Side-chain substitutions in a minibinder against an archaeal CBS domain-containing protein

The target is a CBS domain-containing protein from Archaea, possibly one domain of it: MATRPFLRKSSKAKAVGKKVREVLCGNVMQHPHSLLWTDSMATVLDVLTKHDWDHVFIVDQDGAPMGRIHAVDLLKLVAKKTVNRDVAWMHSIPAQQALTHPPMTVRATTPLLKAGALMLTHDLNQIGVVDEEGALIGVVGHNTVARVLPRFLL

The starting minibinder is: QKTVEEMMKELLKELLDILNKYDDDDDGGGDDDDDDKFYDALLKFRKSFIKAYPQIKKYLKKKQ

This is the structural model for those sequences.
């Protein structure tokens, strides 16, 4: 006598698809690390090194995301511009200098898989999550999808 | 050889490809063979995910 699973094969696959599609960015997003567009590069370096973060979001006075500064790109800039280990120049340069294009964003009510599709289409590792006023409230990335998938596959 | 970030990106792409190809819940026009193909594709994806997951789990712990 063979033991059957609780669900038929097709029903199990459809249930997984439905459950994964119902995951919203707002329910699984991580808190973004952010600084203001007017903060100095010295402040950016301090928070990245103090907290060992890979990147930080740069937001405007309304909290709207303008872009990100990655630690490796900042370190390359420091190595290029610094003379005699003097980083005083960083106090006069605002964080916004790394920004070339508006960031892509989604809403908290956006399904995670839609954010995933956007990341793949636009070759992005992360997408910011904004509220109804455009303020940055979270981030989702490929790591977010990987963190969520065990709920459905194991 | 592959980075963990590349593994995660490839897993996401594979999952979306499977869902886009087979995920039409009103797919009543398909027969049992199409449903079996969806289940088999999802099982194959699950095996790939389980194989990669120890490295992904370790990486996710480092990143908070």
């Amino acid at each position: 006598m063979a033991t059957r699973p609780f669900l038929r094969k097709s029903s199990k696959a459809k249930a997984v698809g439905k459950k994964v599609r119902e995951v919203l960015c707002g329910n699984v997003m991580q808190h973004p690390h952010s600084l203001l567009w007017t903060d100095s590069m010295a402040t950016v370096l301090d928070v990245l090194t103090k907290h060992d973060w890979d990147h930080v979001f740069i937001v405007d006075q309304d909290g709207a995301p303008m872009g990100r500064i990655h630690a490796v790109d900042l370190l390359k800039l420091v190595a290029k511009k610094t003379v005699n280990r003097d980083v005083a120049w960083m106090h006069s340069i605002p964080a916004q200098q790394a920004l070339t294009h508006p960031p892509m964003t989604v809403r908290a009510t956006t399904p995670l898989l839609k954010a995933g599709a956007l990341m793949l289409t636009h070759d992005l590792n992360q997408i910011g999550v904004v509220d109804e006023e455009g303020a940055l409230i979270g981030v989702v990335g490929h790591n977010t999808v990987a963190r969520v998938l065990p709920r459905f596959l194991l | 050889q592959k980075t963990v970030e590349e593994m995660m990106k490839e897993l996401l792409k594979e999952l979306l490809d499977i869902l886009n190809k087979y995920d039409d819940d009103d797919d009543g026009g398909g027969d049992d063979d199409d449903d079996d193909k969806f289940y088999d594709a999802l099982l194959k994806f699950r095996k790939s995910f389980i194989k990669a997951y120890p490295q992904i789990k370790k990486y996710l712990k480092k990143k908070q």

All structures and binding outcomes described here come from computation, and none is measured.

(1) The first round combines L16M, R46D and F49M, and predicted binding is far weaker than for the starting design, which remains the parent. No reliable complex emerges. In the parent, L16 of helix 1 rests on target L113 and A117, while in helix 2, R46 hydrogen-bonds to the backbone of target L153 and F49 covers target L149, P150 and L153. Aspartate cannot donate that bond, and flexible methionines may fill these sites less well.

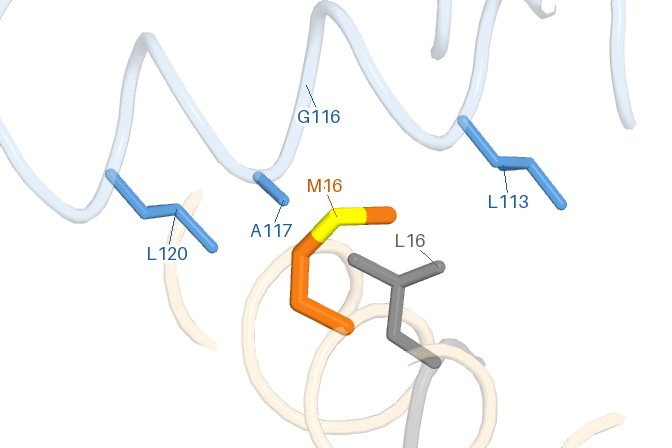
L16M near target L113, A117 and L120, with the old side chain gray, the new one orange and target residues blue. Throughout, dashed lines are the polar contacts of just the one model drawn; the description keeps to bonds found in a majority of the models.

(2) With L19F, Y39F, F49P and I50V, the design scores far below the parent and cannot be placed confidently. The parent's L19 only grazes the target, Y39 lies against target K9 and A13, and I50 meets target L154. Proline at 49 is a plausible culprit, since it removes an interface ring and tends to break helices.

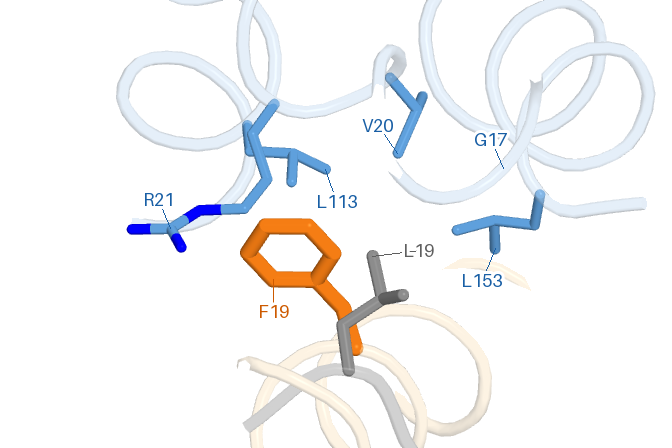
L19F beside target G17, V20, R21 and L113.

(3) Pairing L16W with L42A makes predicted binding much weaker and leaves the docking uncertain. Tryptophan may be too bulky for the site at target L113 and A117, and alanine too short to replace the contact of L42 with target A13 and V16.

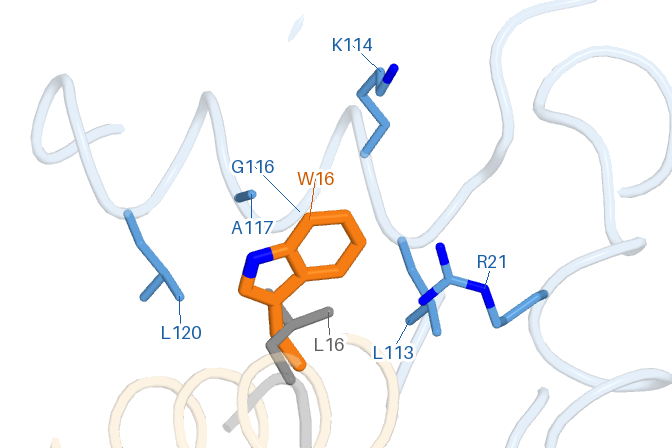
L16W among target L113, G116, A117 and L120.

(4) L15V, D25S and D35G together score well below the parent, without a dependable structure. In the parent, L15 touches target L149, D35 touches target S10, and D25 has no lasting partner. Valine and glycine shorten the contacting side chains and favor helices less, which may contribute.

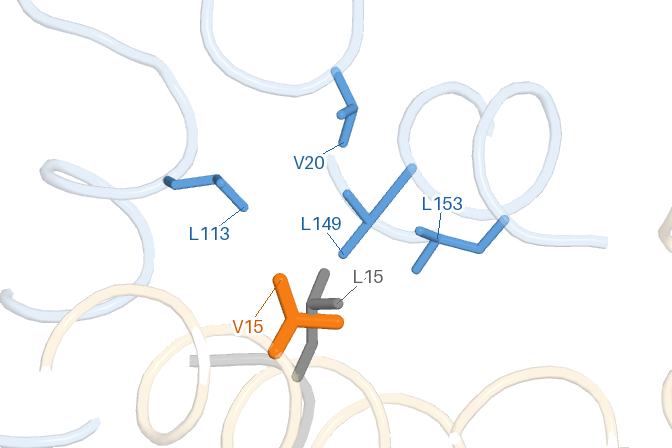
L15V near target V20, L113, L149 and L153.

(5) For Y39W with F49I, predicted binding is again far weaker. W39 keeps the tyrosine's contacts with target K9 and A13, but I49 retains only target L153, losing L149 and P150. This suggests that a branched aliphatic side chain cannot span the patch as the ring does, although the substitution is not tested alone.

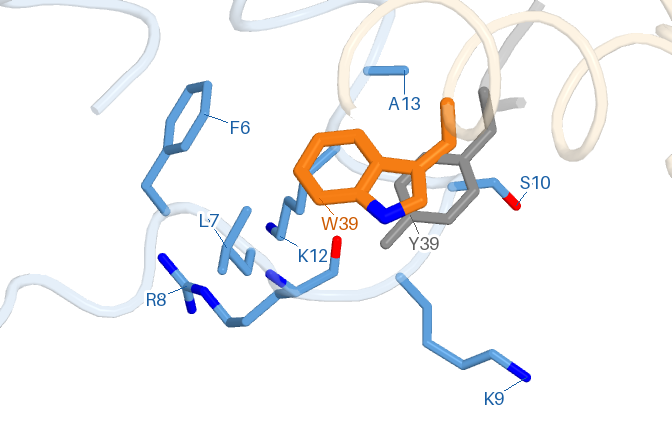
Y39W beside target K9, S10 and A13.

(6) The combination of K9E, F38P and Y53R scores far below the parent and yields no trustworthy pose. Binder K9 forms a salt bridge with target D123, which glutamate would be expected to repel. The other substitutions remove rings from helix 2: F38 from target A13 and K14, and Y53 from target P150 and L154.

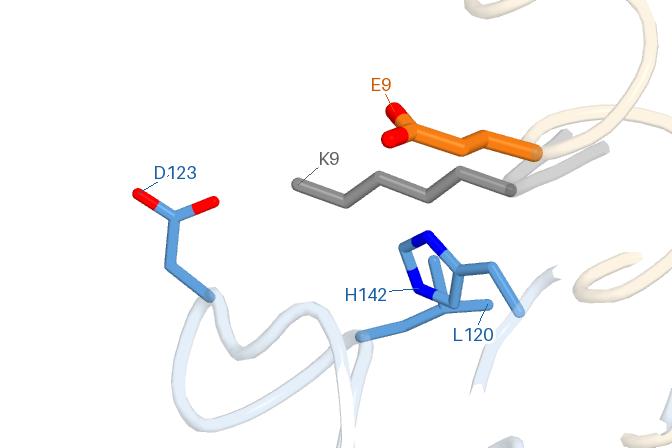
K9E near target L120, D123 and H142.

(7) Introducing M8K, L12I, Y39D and Q64H weakens predicted binding sharply, and the arrangement of the complex becomes doubtful. The parent's M8 sits against target H142, N143 and A146, and L12 against target G116, L120 and V145, whereas Q64 hardly reaches the target. A charge at 8 or altered branching at 12 could disrupt this packing, and D39 gives up a ring as well.

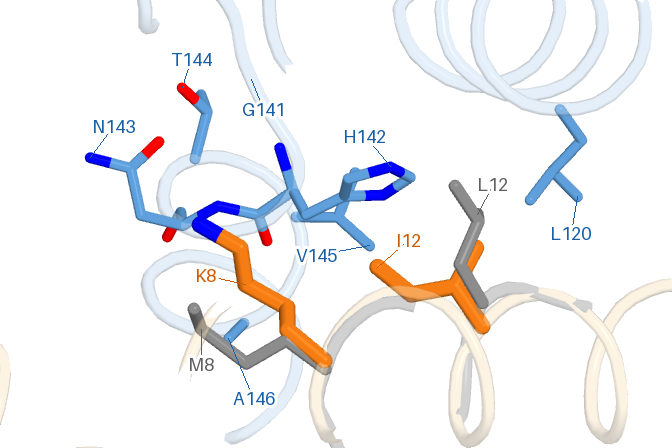
L12I and M8K, overlaid on the earlier design's pose, near target L120, H142, N143, V145 and A146.

(8) The variant carrying I56T and K63R scores far below the parent, with no reliable placement. I56 only brushes target A146, and arginine could in principle keep the salt bridge from K63, in the terminal loop, to target D54. The contacts do not explain so large a loss.

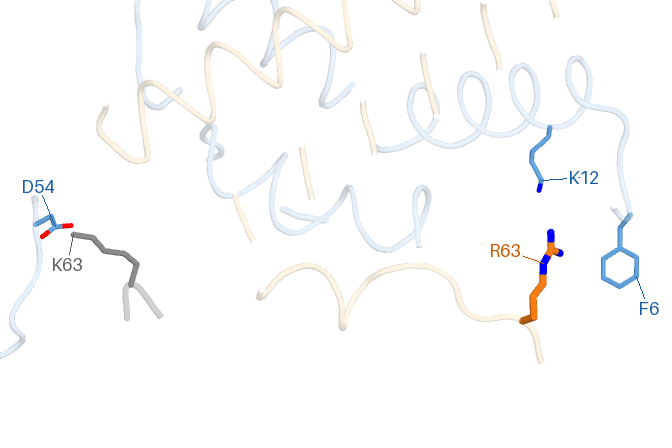
K63R, overlaid on the earlier design's pose, near target F6, K12 and D54.

(9) Predicted binding is much weaker with K9R, L12M, K13I and D25P, and no convincing complex forms. Binder K9, L12 and K13 all lean on target L120, so this round reshapes one surface in several places while putting proline into helix 1. Retaining the positive charge at 9 is not enough to preserve the pose.

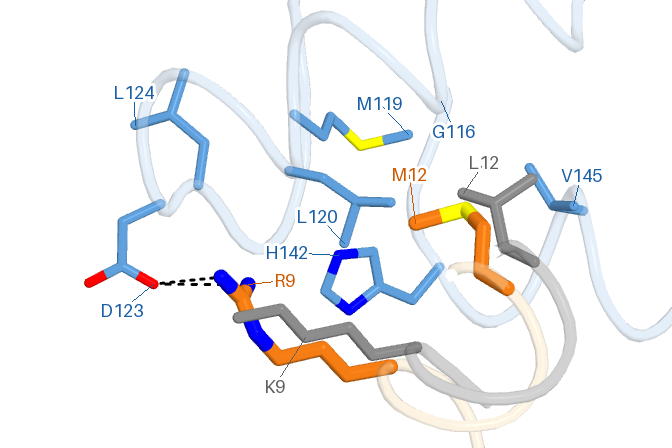
L12M and K9R around target G116, L120, D123 and H142.

(10) With D25G, F38Y and Y53W, the design scores above the parent and replaces it. Y38 keeps the packing on target A13 and K14 and adds a hydrogen bond to the A13 backbone, plausibly through its new hydroxyl. W53 still covers target P150 and L154, and position 25 still has no stable contact. Elsewhere, F49 gains target L154 and L15 loses target L149. The new bond may help, but no substitution is isolated.

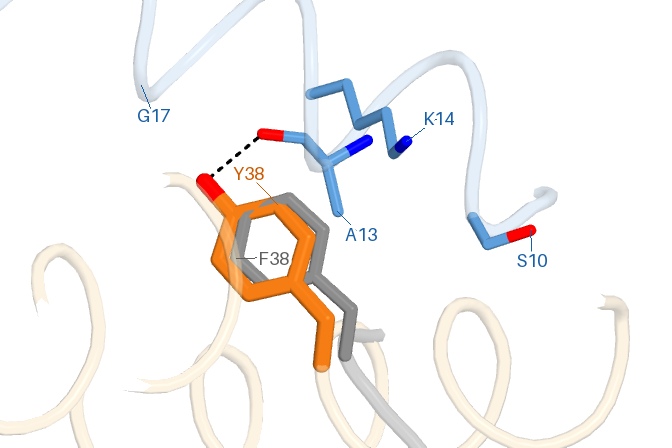
F38Y beside target S10, A13, K14 and G17.

(11) K13R and L19I give weaker predicted binding than this new parent, which is retained. R13 rests on target L120 as the lysine does. Position 19 exchanges a backbone hydrogen bond to target R21 for packing against it, and L15 regains target L149. The lost bond may outweigh the added packing.

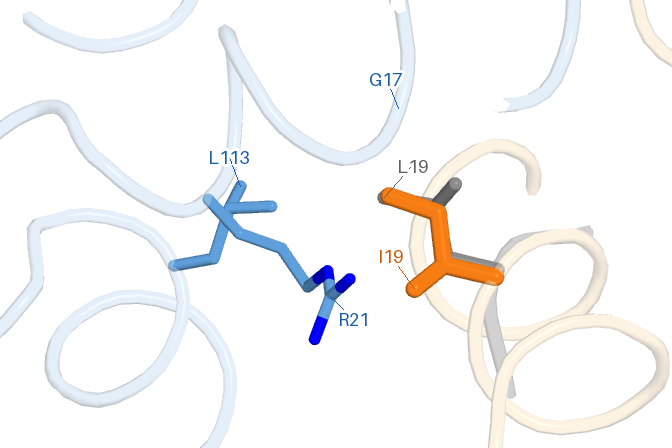
L19I near target G17, R21 and L113.

(12) Substituting E5I, L15S and R46H puts the score far below the parent's and leaves the pose unresolved. The parent's E5 and L15 make little contact, but R46 lies on target F6 and bonds to the backbone of target L153. Histidine is probably too short to do the same, and serine may destabilize helix 1.

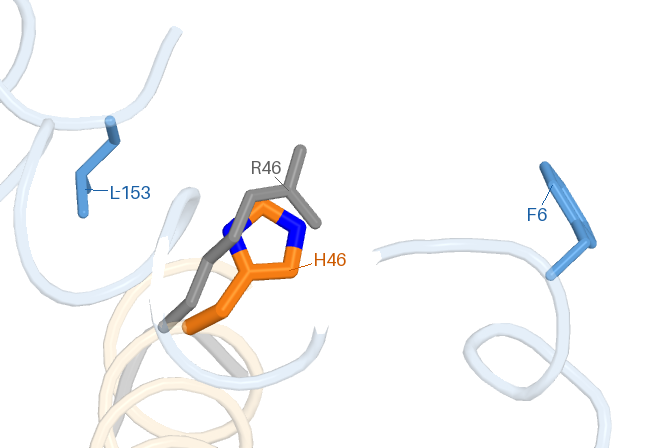
R46H with target F6 and L153.

(13) Predicted binding is stronger with E5L and L42M, and both are carried forward. Where the glutamate has no steady partner, L5 packs against target N125 and H142, extending the interface along helix 1. M42 keeps target A13 but loses V16, while L12 loses target V145 and F45 loses target L149. The new leucine contact is the likelier source of the gain, though the pair is only tested together.

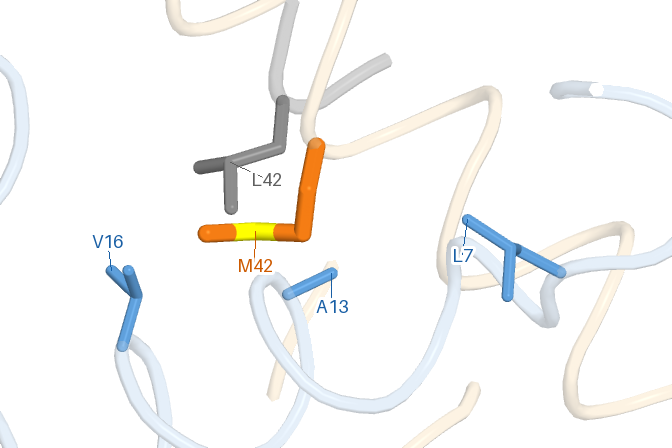
L42M near target L7, A13 and V16.

(14) L12W, D31Y and F45L score far below the parent. W12 keeps target G116 and L120, adds target L113 and V145, and hydrogen-bonds to the G116 backbone, yet M8 loses target H142. L45 still meets target L153, and the loop residue 31 stays uninvolved. The larger ring may displace helix 1, or the smaller L45 may pack less well; added contacts do not guarantee a better design.

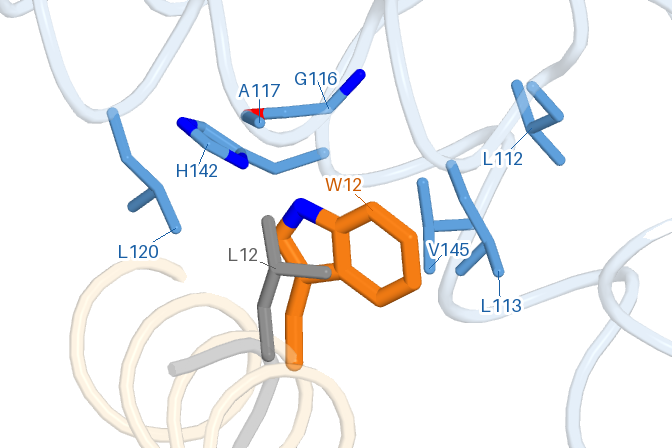
L12W among target L113, G116, L120, H142 and V145.

(15) The design with D23G, D26L, Y39S and K63H scores above the parent and succeeds it. L26, replacing an aspartate without stable contacts, lies across target K14, G17, K18 and R21, where the aliphatic stems of the basic residues can accommodate leucine. G25 gains a backbone hydrogen bond to target K14, and Y38 bonds to the backbone of target G17. These gains apparently outweigh losing the salt bridge from D23 to target R21 and the packing of Y39 on target K9, S10 and A13. H63 merely grazes target D52.

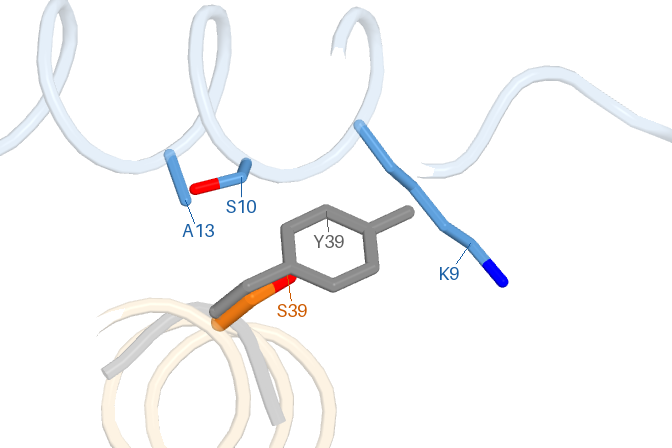
Y39S beside target K9, S10 and A13.

(16) With M8D, G25D, D36E and S39Y, predicted binding is far weaker and the model loses confidence. As in round 7, a charge replaces the methionine against target H142, N143 and A146, a likely liability. D25 may also disturb the backbone bond to target K14. Position 36 has no steady contact in the parent, and restoring Y39 does not rescue the design.

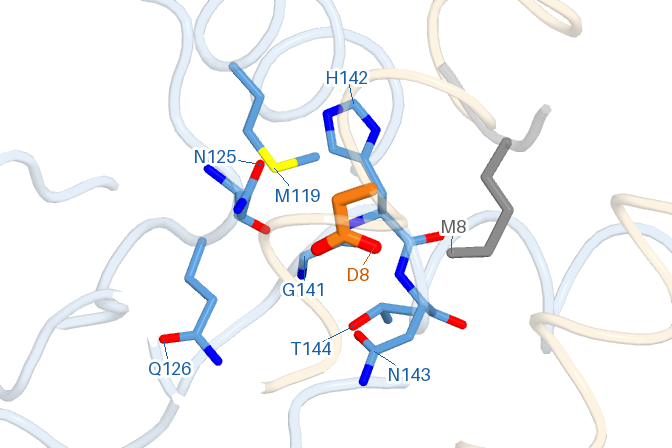
M8D, overlaid on the earlier design's pose, near target N125, H142 and N143.

(17) L19K, F49V and L60F together score well below the parent, with no credible pose. Lysine places a positive charge beside target R21, and valine is probably too small for the patch from target L149 to L154. Phenylalanine may crowd the site that L60 fills at target N143, A146 and R147.

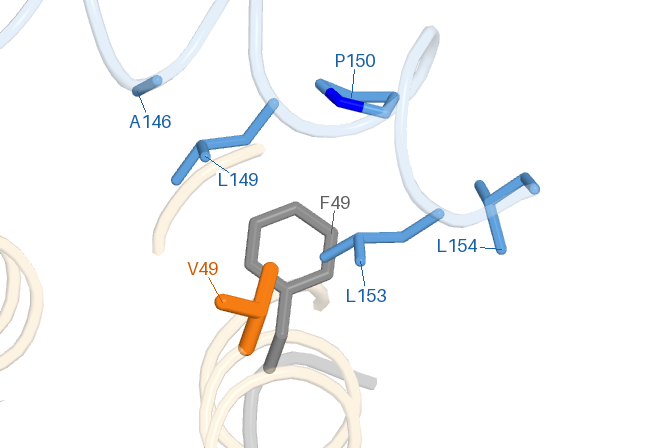
F49V facing target L149, P150, L153 and L154.

(18) Predicted binding is much weaker with L19F, D27S, Y38F and F49G. F19 extends from target R21 to G17, V20 and L113, and R46 gains packing on target L153, but G49 abandons the hydrophobic patch. F38, lacking the hydroxyl, loses the bonds to target A13 and G17 and the packing on target K14. G25 loses its bond to target K14, L26 loses target G17, and S27 gives up a marginal contact. The losses at 38 and 49 probably dominate.

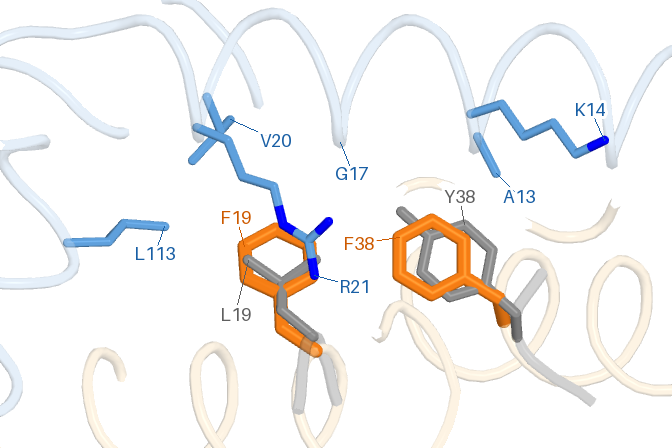
L19F and Y38F near target A13, K14, G17, V20 and R21.

The best design is that of round 15, which scores far above the start and has a confidently predicted interface: QKTVLEMMKELLKELLDILNKYGDGLDGGGDDDDDDKYSDAMLKFRKSFIKAWPQIKKYLKKHQ

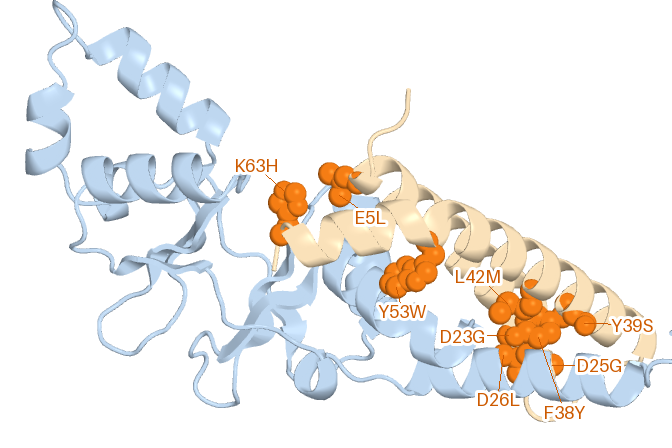
The final complex, with the target pale blue, the binder pale orange and side chains that differ from the start as orange spheres.

Because substitutions always come in groups, the preferences at individual positions are inferences. On helix 1, the predictions favor medium-sized nonpolar side chains: L5 and M8 around target H142, L12 on target G116 and L120, and L16 on target L113 and A117. They also favor binder K9 opposite target D123, L19 beside target R21, and G25 with L26 along target K14 to R21.

On helix 2, they favor a hydroxyl-bearing ring at 38, which bonds to the backbone of target A13 and G17, and a long donor at 46 for the backbone of target L153. F45, F49, I50 and W53 cover the hydrophobic patch at target L149, P150, L153 and L154, while L60 meets target N143, A146 and R147. The ring at 39 and the salt bridge at 23 appear dispensable.

The predictions disfavor charge at 8, an acid at 9, tryptophan at 12 or 16, and proline within the helices. Most consistently, every variant that gives up the ring of F49 scores far below its parent.